# Mutating a minibinder against an L,D-transpeptidase family protein

The target is an L,D-transpeptidase family protein from Verrucomicrobiaceae.

Target sequence: MVKKAFAACVITLVAVLTWANWPGTPLPTGVNADRVVVVKSSRELILFRESKVLKRYRVSLGRVPIGPKEREGDGKTPEGVYRITEHKRDSTCHLALRISYPGAKDIQRAKAAGVSPGSDIMVHGIRNGWGFLGRSHRFTDWTAGCVAVTNPEIREILSAVPVGTVIEIRE

Starting binder sequence: DEEEEEEEVVERLLELAEKLEKATEEIRKRAREDDDDDDDEADALIMFLSFIAVVLKLSVAIYLLAQ

All structures and binding effects described here were predicted by computation, and none was measured.

1. D43E had a neutral predicted effect, so the starting design remained the parent, the best design so far. The binder's Asp43 formed salt bridges with the target's Arg63 and Arg127. The longer glutamate kept Arg127 but gave up Arg63, and hydrogen-bonded to the backbone of target Ala144, apparently an even trade.

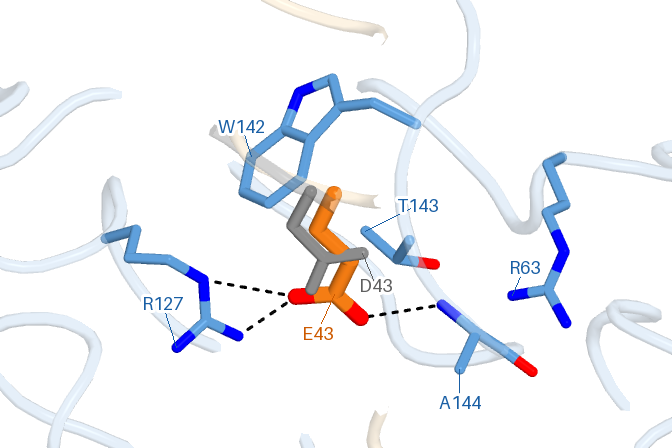
D43E near target Arg63, Arg127 and Ala144, with the old side chain gray, the new one orange and target residues blue. Here and below, any dashes link polar atoms that lie close in one sampled model; the discussion ignores those that don't recur across predictions.

2. Pairing D43E with L58Y was also predicted to be neutral, and neither was kept. Glu43 made the same exchange as before. The binder's Leu58 had rested against target Thr12, which the larger tyrosine only grazed.

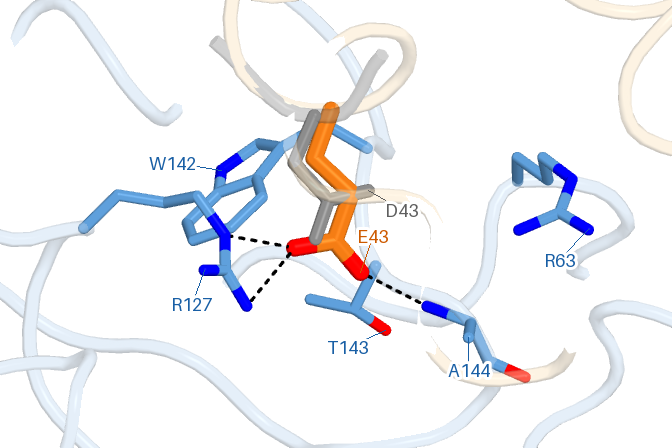
D43E with target Arg63, Arg127, Trp142 and Ala144.

3. The predicted effect of R28K was positive, and this design became the parent. Like the arginine, Lys28 in the binder's first helix hydrogen-bonded to target Thr140 and the backbone of Asp141, but it also packed against target Arg63. The slimmer side chain probably fitted better among these loops while preserving the polar contacts.

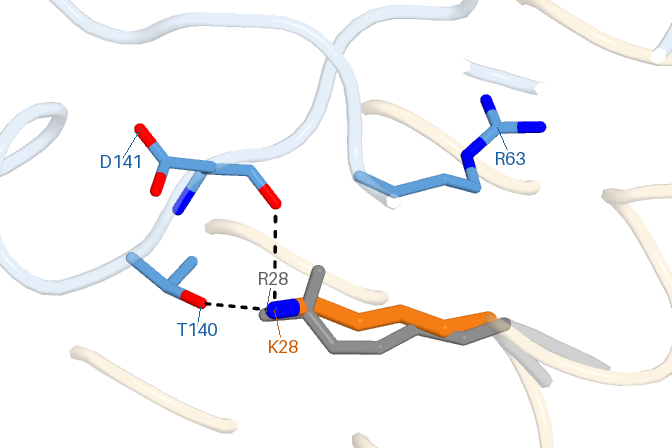
R28K beside target Arg63, Thr140 and Asp141.

4. F48V left predicted binding essentially unchanged and was dropped. Valine, in the binder's second helix, still reached the target's Trp130 as phenylalanine had, suggesting that this contact needed no aromatic ring.

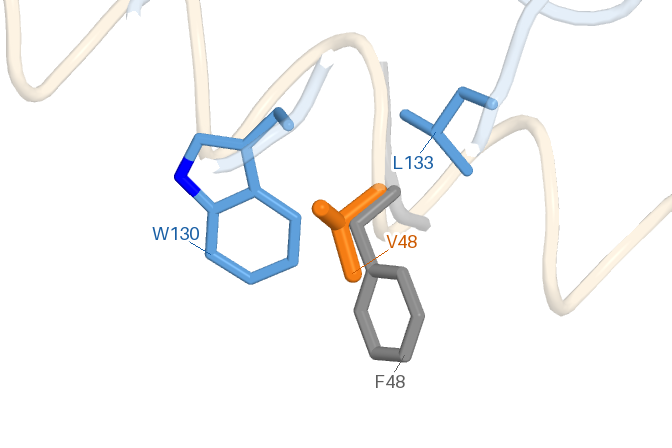
F48V with target Trp130 and Leu133.

5. Together, E33D, D39G, A44V and L58F had a neutral predicted effect, and the parent stood. The binder's Val44 added target Arg127 to alanine's contact with Trp130, while Gly39 lost a marginal contact with target Ala144. Phe58 only brushed target Thr12, and position 33 had no lasting partner in either form.

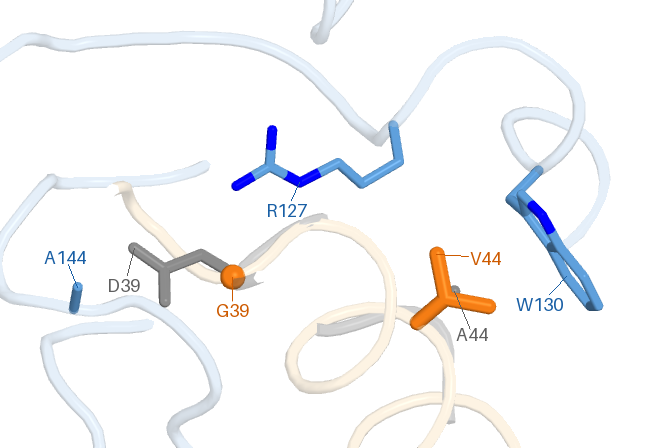
A44V and D39G with target Arg127, Trp130 and Ala144.

6. R32Y with Y63H was neutral in the prediction and was not retained. The binder's Arg32 had lain against target Val64 and Asp74, whereas tyrosine met Gly73 and Asp74. His63 covered target Lys4 and Ala5 just as Tyr63 had, so contacts were mostly shifted or preserved.

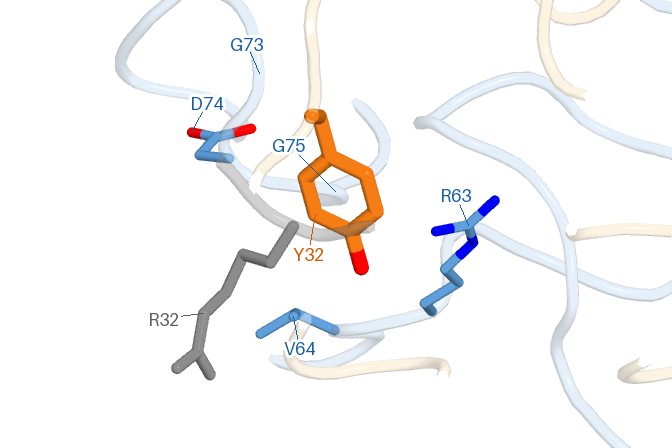
R32Y near target Val64, Gly73 and Asp74, with the old binder superimposed on the new pose.

7. For F51L with I62V, the predicted effect was neutral, leaving the parent in place. The binder's Phe51 spanned target Leu13, Val16, Leu17, Leu133 and Ser136, while leucine settled against Phe139 instead. Val62 lost isoleucine's hold on target Thr12. Elsewhere, binder Met47 gained target His137 and binder Val55 gained Thr12, which may have compensated.

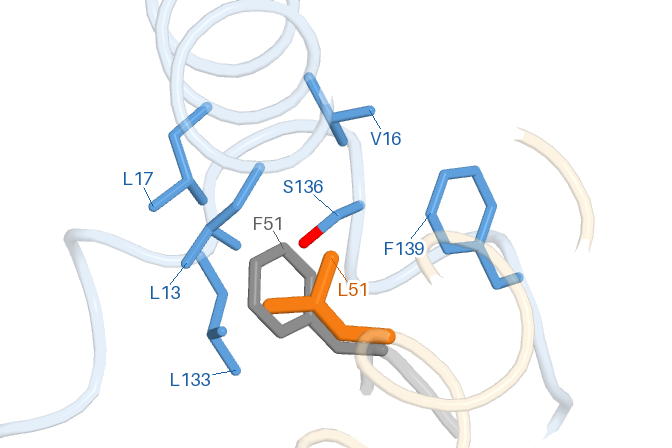
F51L among target Leu13, Val16, Leu17, Leu133, Ser136 and Phe139.

8. V54W made no appreciable predicted difference and was set aside. Both valine and tryptophan leaned on the target's Phe139, so the site seemed to have room for a large ring but no further partner to offer it.

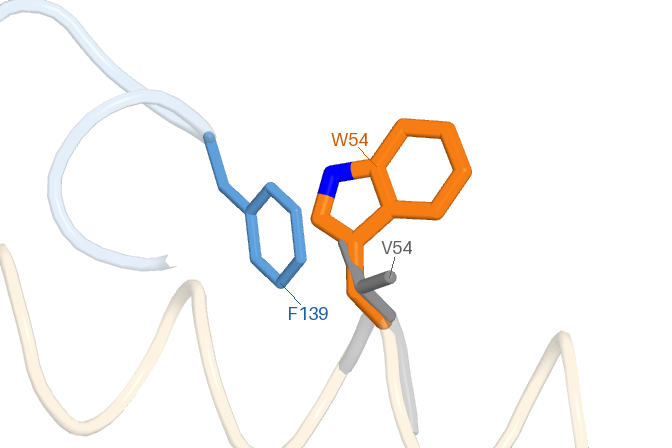
V54W next to target Phe139.

9. On its own, E33D had a neutral predicted effect and was not adopted. Neither acidic side chain touched the target steadily, so shortening it presumably mattered little. Binder Glu5 lost its contact with target Met1 at no evident cost.

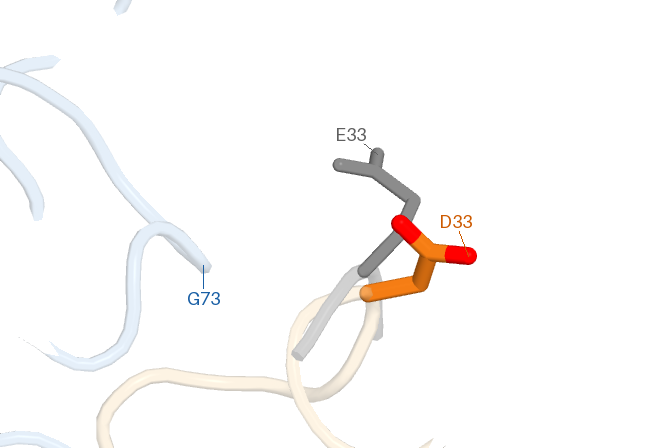
E33D with target Gly73.

10. The combination of M47V and F51T was predicted to be neutral, and the parent stayed. The binder's Val47 retained target Leu133 and Trp142 and exchanged Ile126 for His137. Thr51 withdrew from target Leu13, Val16 and Leu17, but met Phe139 and hydrogen-bonded to Ser136. That bond may have helped a small polar residue suit these greasy surroundings.

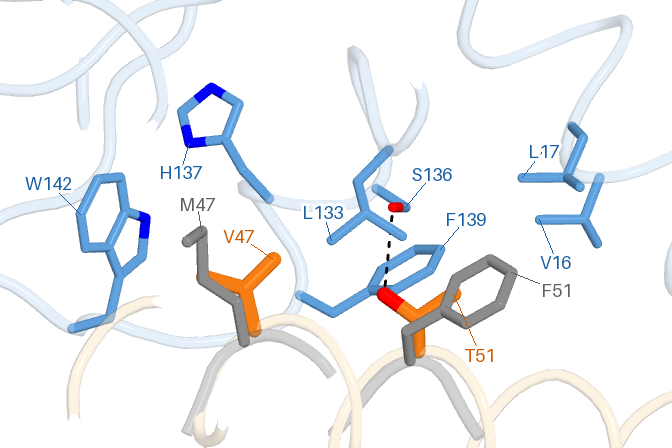
F51T and M47V with target Leu133, Ser136, His137, Phe139 and Trp142.

11. I46R with L58V had a strongly negative predicted effect and was rejected. The binder's Ile46 had packed against target Trp142. Arginine hydrogen-bonded to that residue's backbone but brought a positive charge close to target Arg63. Binder Asp43 lost its salt bridge to Arg63, and binder Lys28 lost its contacts with target Arg63 and Asp141. Since Val58 still met target Thr12, repulsion at position 46 is the likelier cause, although neither mutation was tested alone.

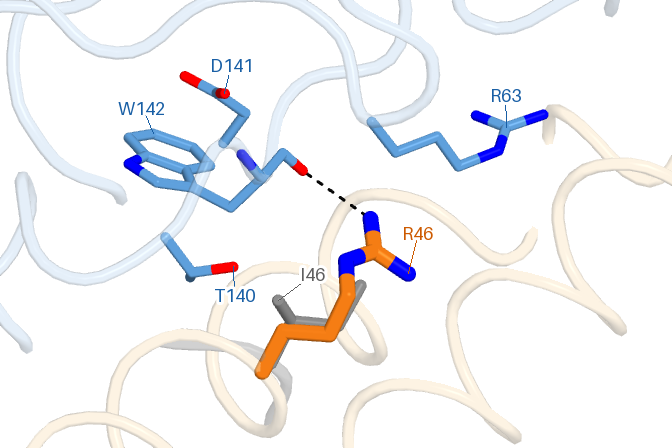
I46R with target Arg63, Thr140, Asp141 and Trp142.

12. The predicted effect of A44T was neutral, and it was not carried forward. Threonine kept alanine's packing against target Trp130 and added a hydrogen bond to target Arg127. Polar groups must shed water to form such bonds, which may be why this one brought no benefit.

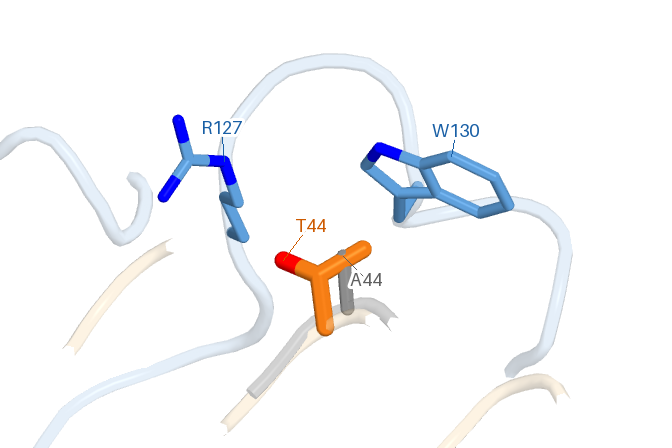
A44T beside target Arg127 and Trp130.

13. L58F with Y63I came out neutral in the prediction, so the parent was unchanged. The binder's Phe58 sat more firmly on target Thr12 than leucine had. Ile63 kept target Ala5 but exchanged Lys4 for Ala8, a nonpolar patch plausibly suited to an aliphatic side chain.

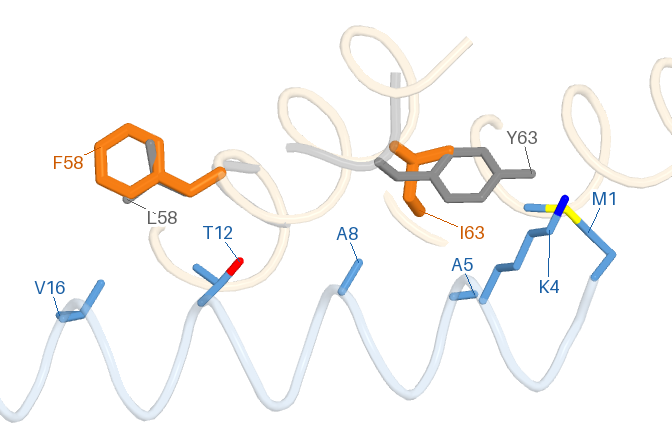
Y63I and L58F with target Lys4, Ala5, Ala8 and Thr12.

14. For E33F, M47R, F48L and S50Q together, the predicted effect was strongly negative, and all were discarded. The binder's Arg47 lost methionine's contact with target Ile126 and placed a charge against Leu133 and Trp142. Leu48 scarcely reached target Trp130, Gln50 added target Phe139 to serine's contact with Thr140, and Phe33 skimmed target Gly73. A charge in a hydrophobic site is the natural suspect, but this trial could not separate the mutations.

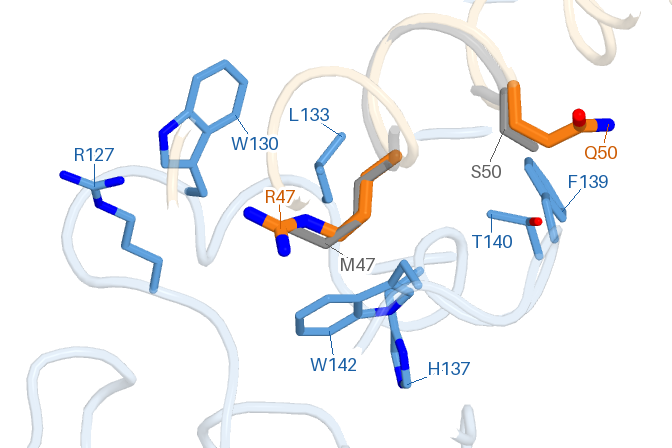
M47R and S50Q with target Trp130, Leu133, Phe139, Thr140 and Trp142.

15. F51M was neutral for predicted binding and was not kept. Methionine held target Leu13 and Ser136, released Val16, Leu17 and Leu133, and picked up Phe139. As with leucine and threonine, the binder seemed able to settle around a different side chain here.

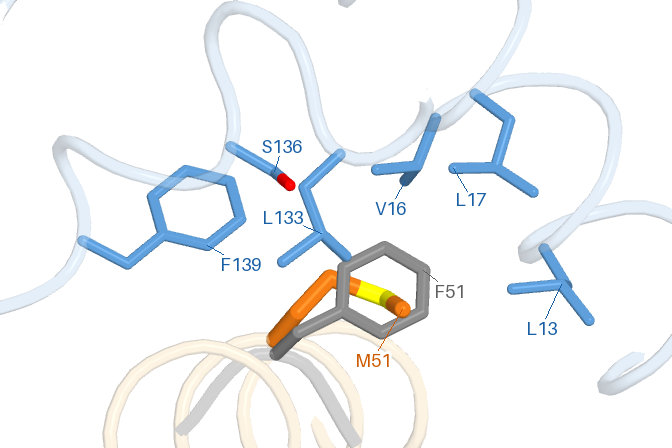
F51M among target Leu13, Val16, Leu17, Leu133, Ser136 and Phe139.

16. A44G with Y63I had a positive predicted effect and gave the new parent. The binder's Ile63 again met target Ala5 and Ala8. Gly44 made only slight contact with target Trp130, but binder Met47 now packed against that ring, binder Phe48 reached target Phe132, and binder Val55 reached target Thr12. Removing the methyl group may have let the helix seat more closely. Y63I had been neutral alongside L58F, but neither of the present mutations was tested singly.

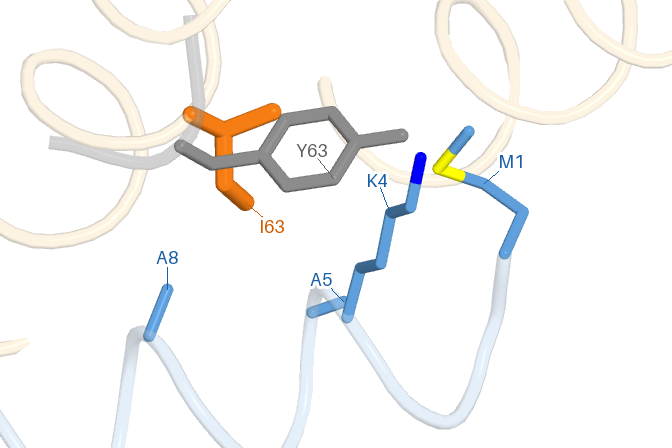
Y63I with target Met1, Lys4, Ala5 and Ala8.

17. The predicted effect of V9I, A31L, D38R and D43E was positive, and all four passed into the parent. The binder's Arg38, replacing a loop aspartate with no steady partner, hydrogen-bonded to the backbone of target Ser119 and Asp120 and packed against Asp120 and Ala144. Ile9 reached target Met1 and Val2, where valine had only grazed Ala5. Leu31 kept alanine's contact with target Arg63, and Glu43 this time bridged both Arg63 and Arg127. The backbone of binder Asp37 also gained a hydrogen bond to Arg63. D43E alone had been neutral in the starting design, so the newly anchored loop is a plausible but unproven explanation.

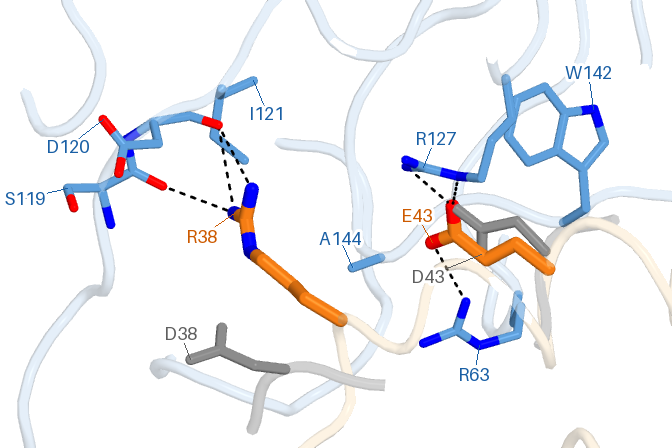
D43E and D38R with target Arg63, Ser119, Asp120, Arg127 and Ala144.

18. M47W had a strongly negative predicted effect and was rejected. The binder's Met47 had nestled among target Ile126, Trp130, Leu133 and Trp142. With tryptophan, the complex could not be modelled reliably, so its contacts are uncertain. The rigid indole was probably too bulky for a pocket that had accepted methionine and valine.

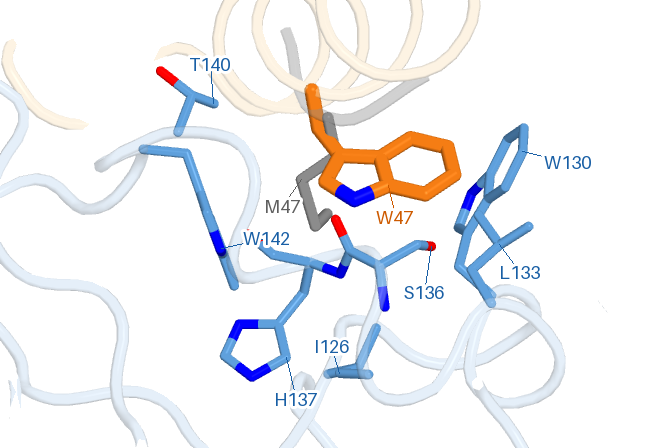
M47W with target Ile126, Trp130, Leu133 and Trp142.

The best design came from trial 17 and carried V9I, R28K, A31L, D38R, D43E, A44G and Y63I. Its predicted binding was far better than that of the starting design, and its interface was modelled with confidence.

Final binder sequence: DEEEEEEEIVERLLELAEKLEKATEEIKKRLREDDDDRDDEAEGLIMFLSFIAVVLKLSVAIILLAQ

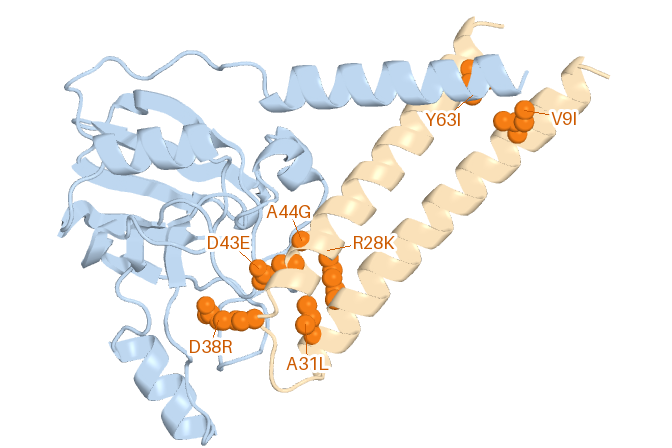
The final complex, with the target pale blue, the binder pale orange and side chains that differ from the start as orange spheres.

Against this target, the predictions favor a largely hydrophobic face on the binder's second helix. Position 47 suits a modest nonpolar side chain, such as methionine, in the pocket by target Ile126, Trp130, Leu133 and Trp142. Binder Phe48, Phe51, Val54 and Val55 extend that face, and Ile63 meets the target's N-terminal helix. Positions 48, 51, 54 and 58 tolerated substitutions without a predicted gain, and glycine at 44 accompanied an improvement.

Around the target's loops, the predictions favor acidic binder residues at 40 and 43, facing target Arg127 and Arg63, and lysine at 28, bonding to target Thr140 and Asp141. Arginine at 38, reaching the backbone of target Ser119 and Asp120, was part of a favorable set. They argue against tryptophan at 47 and, less certainly because other mutations came along, against a positive charge at 47 or at 46, next to target Arg63.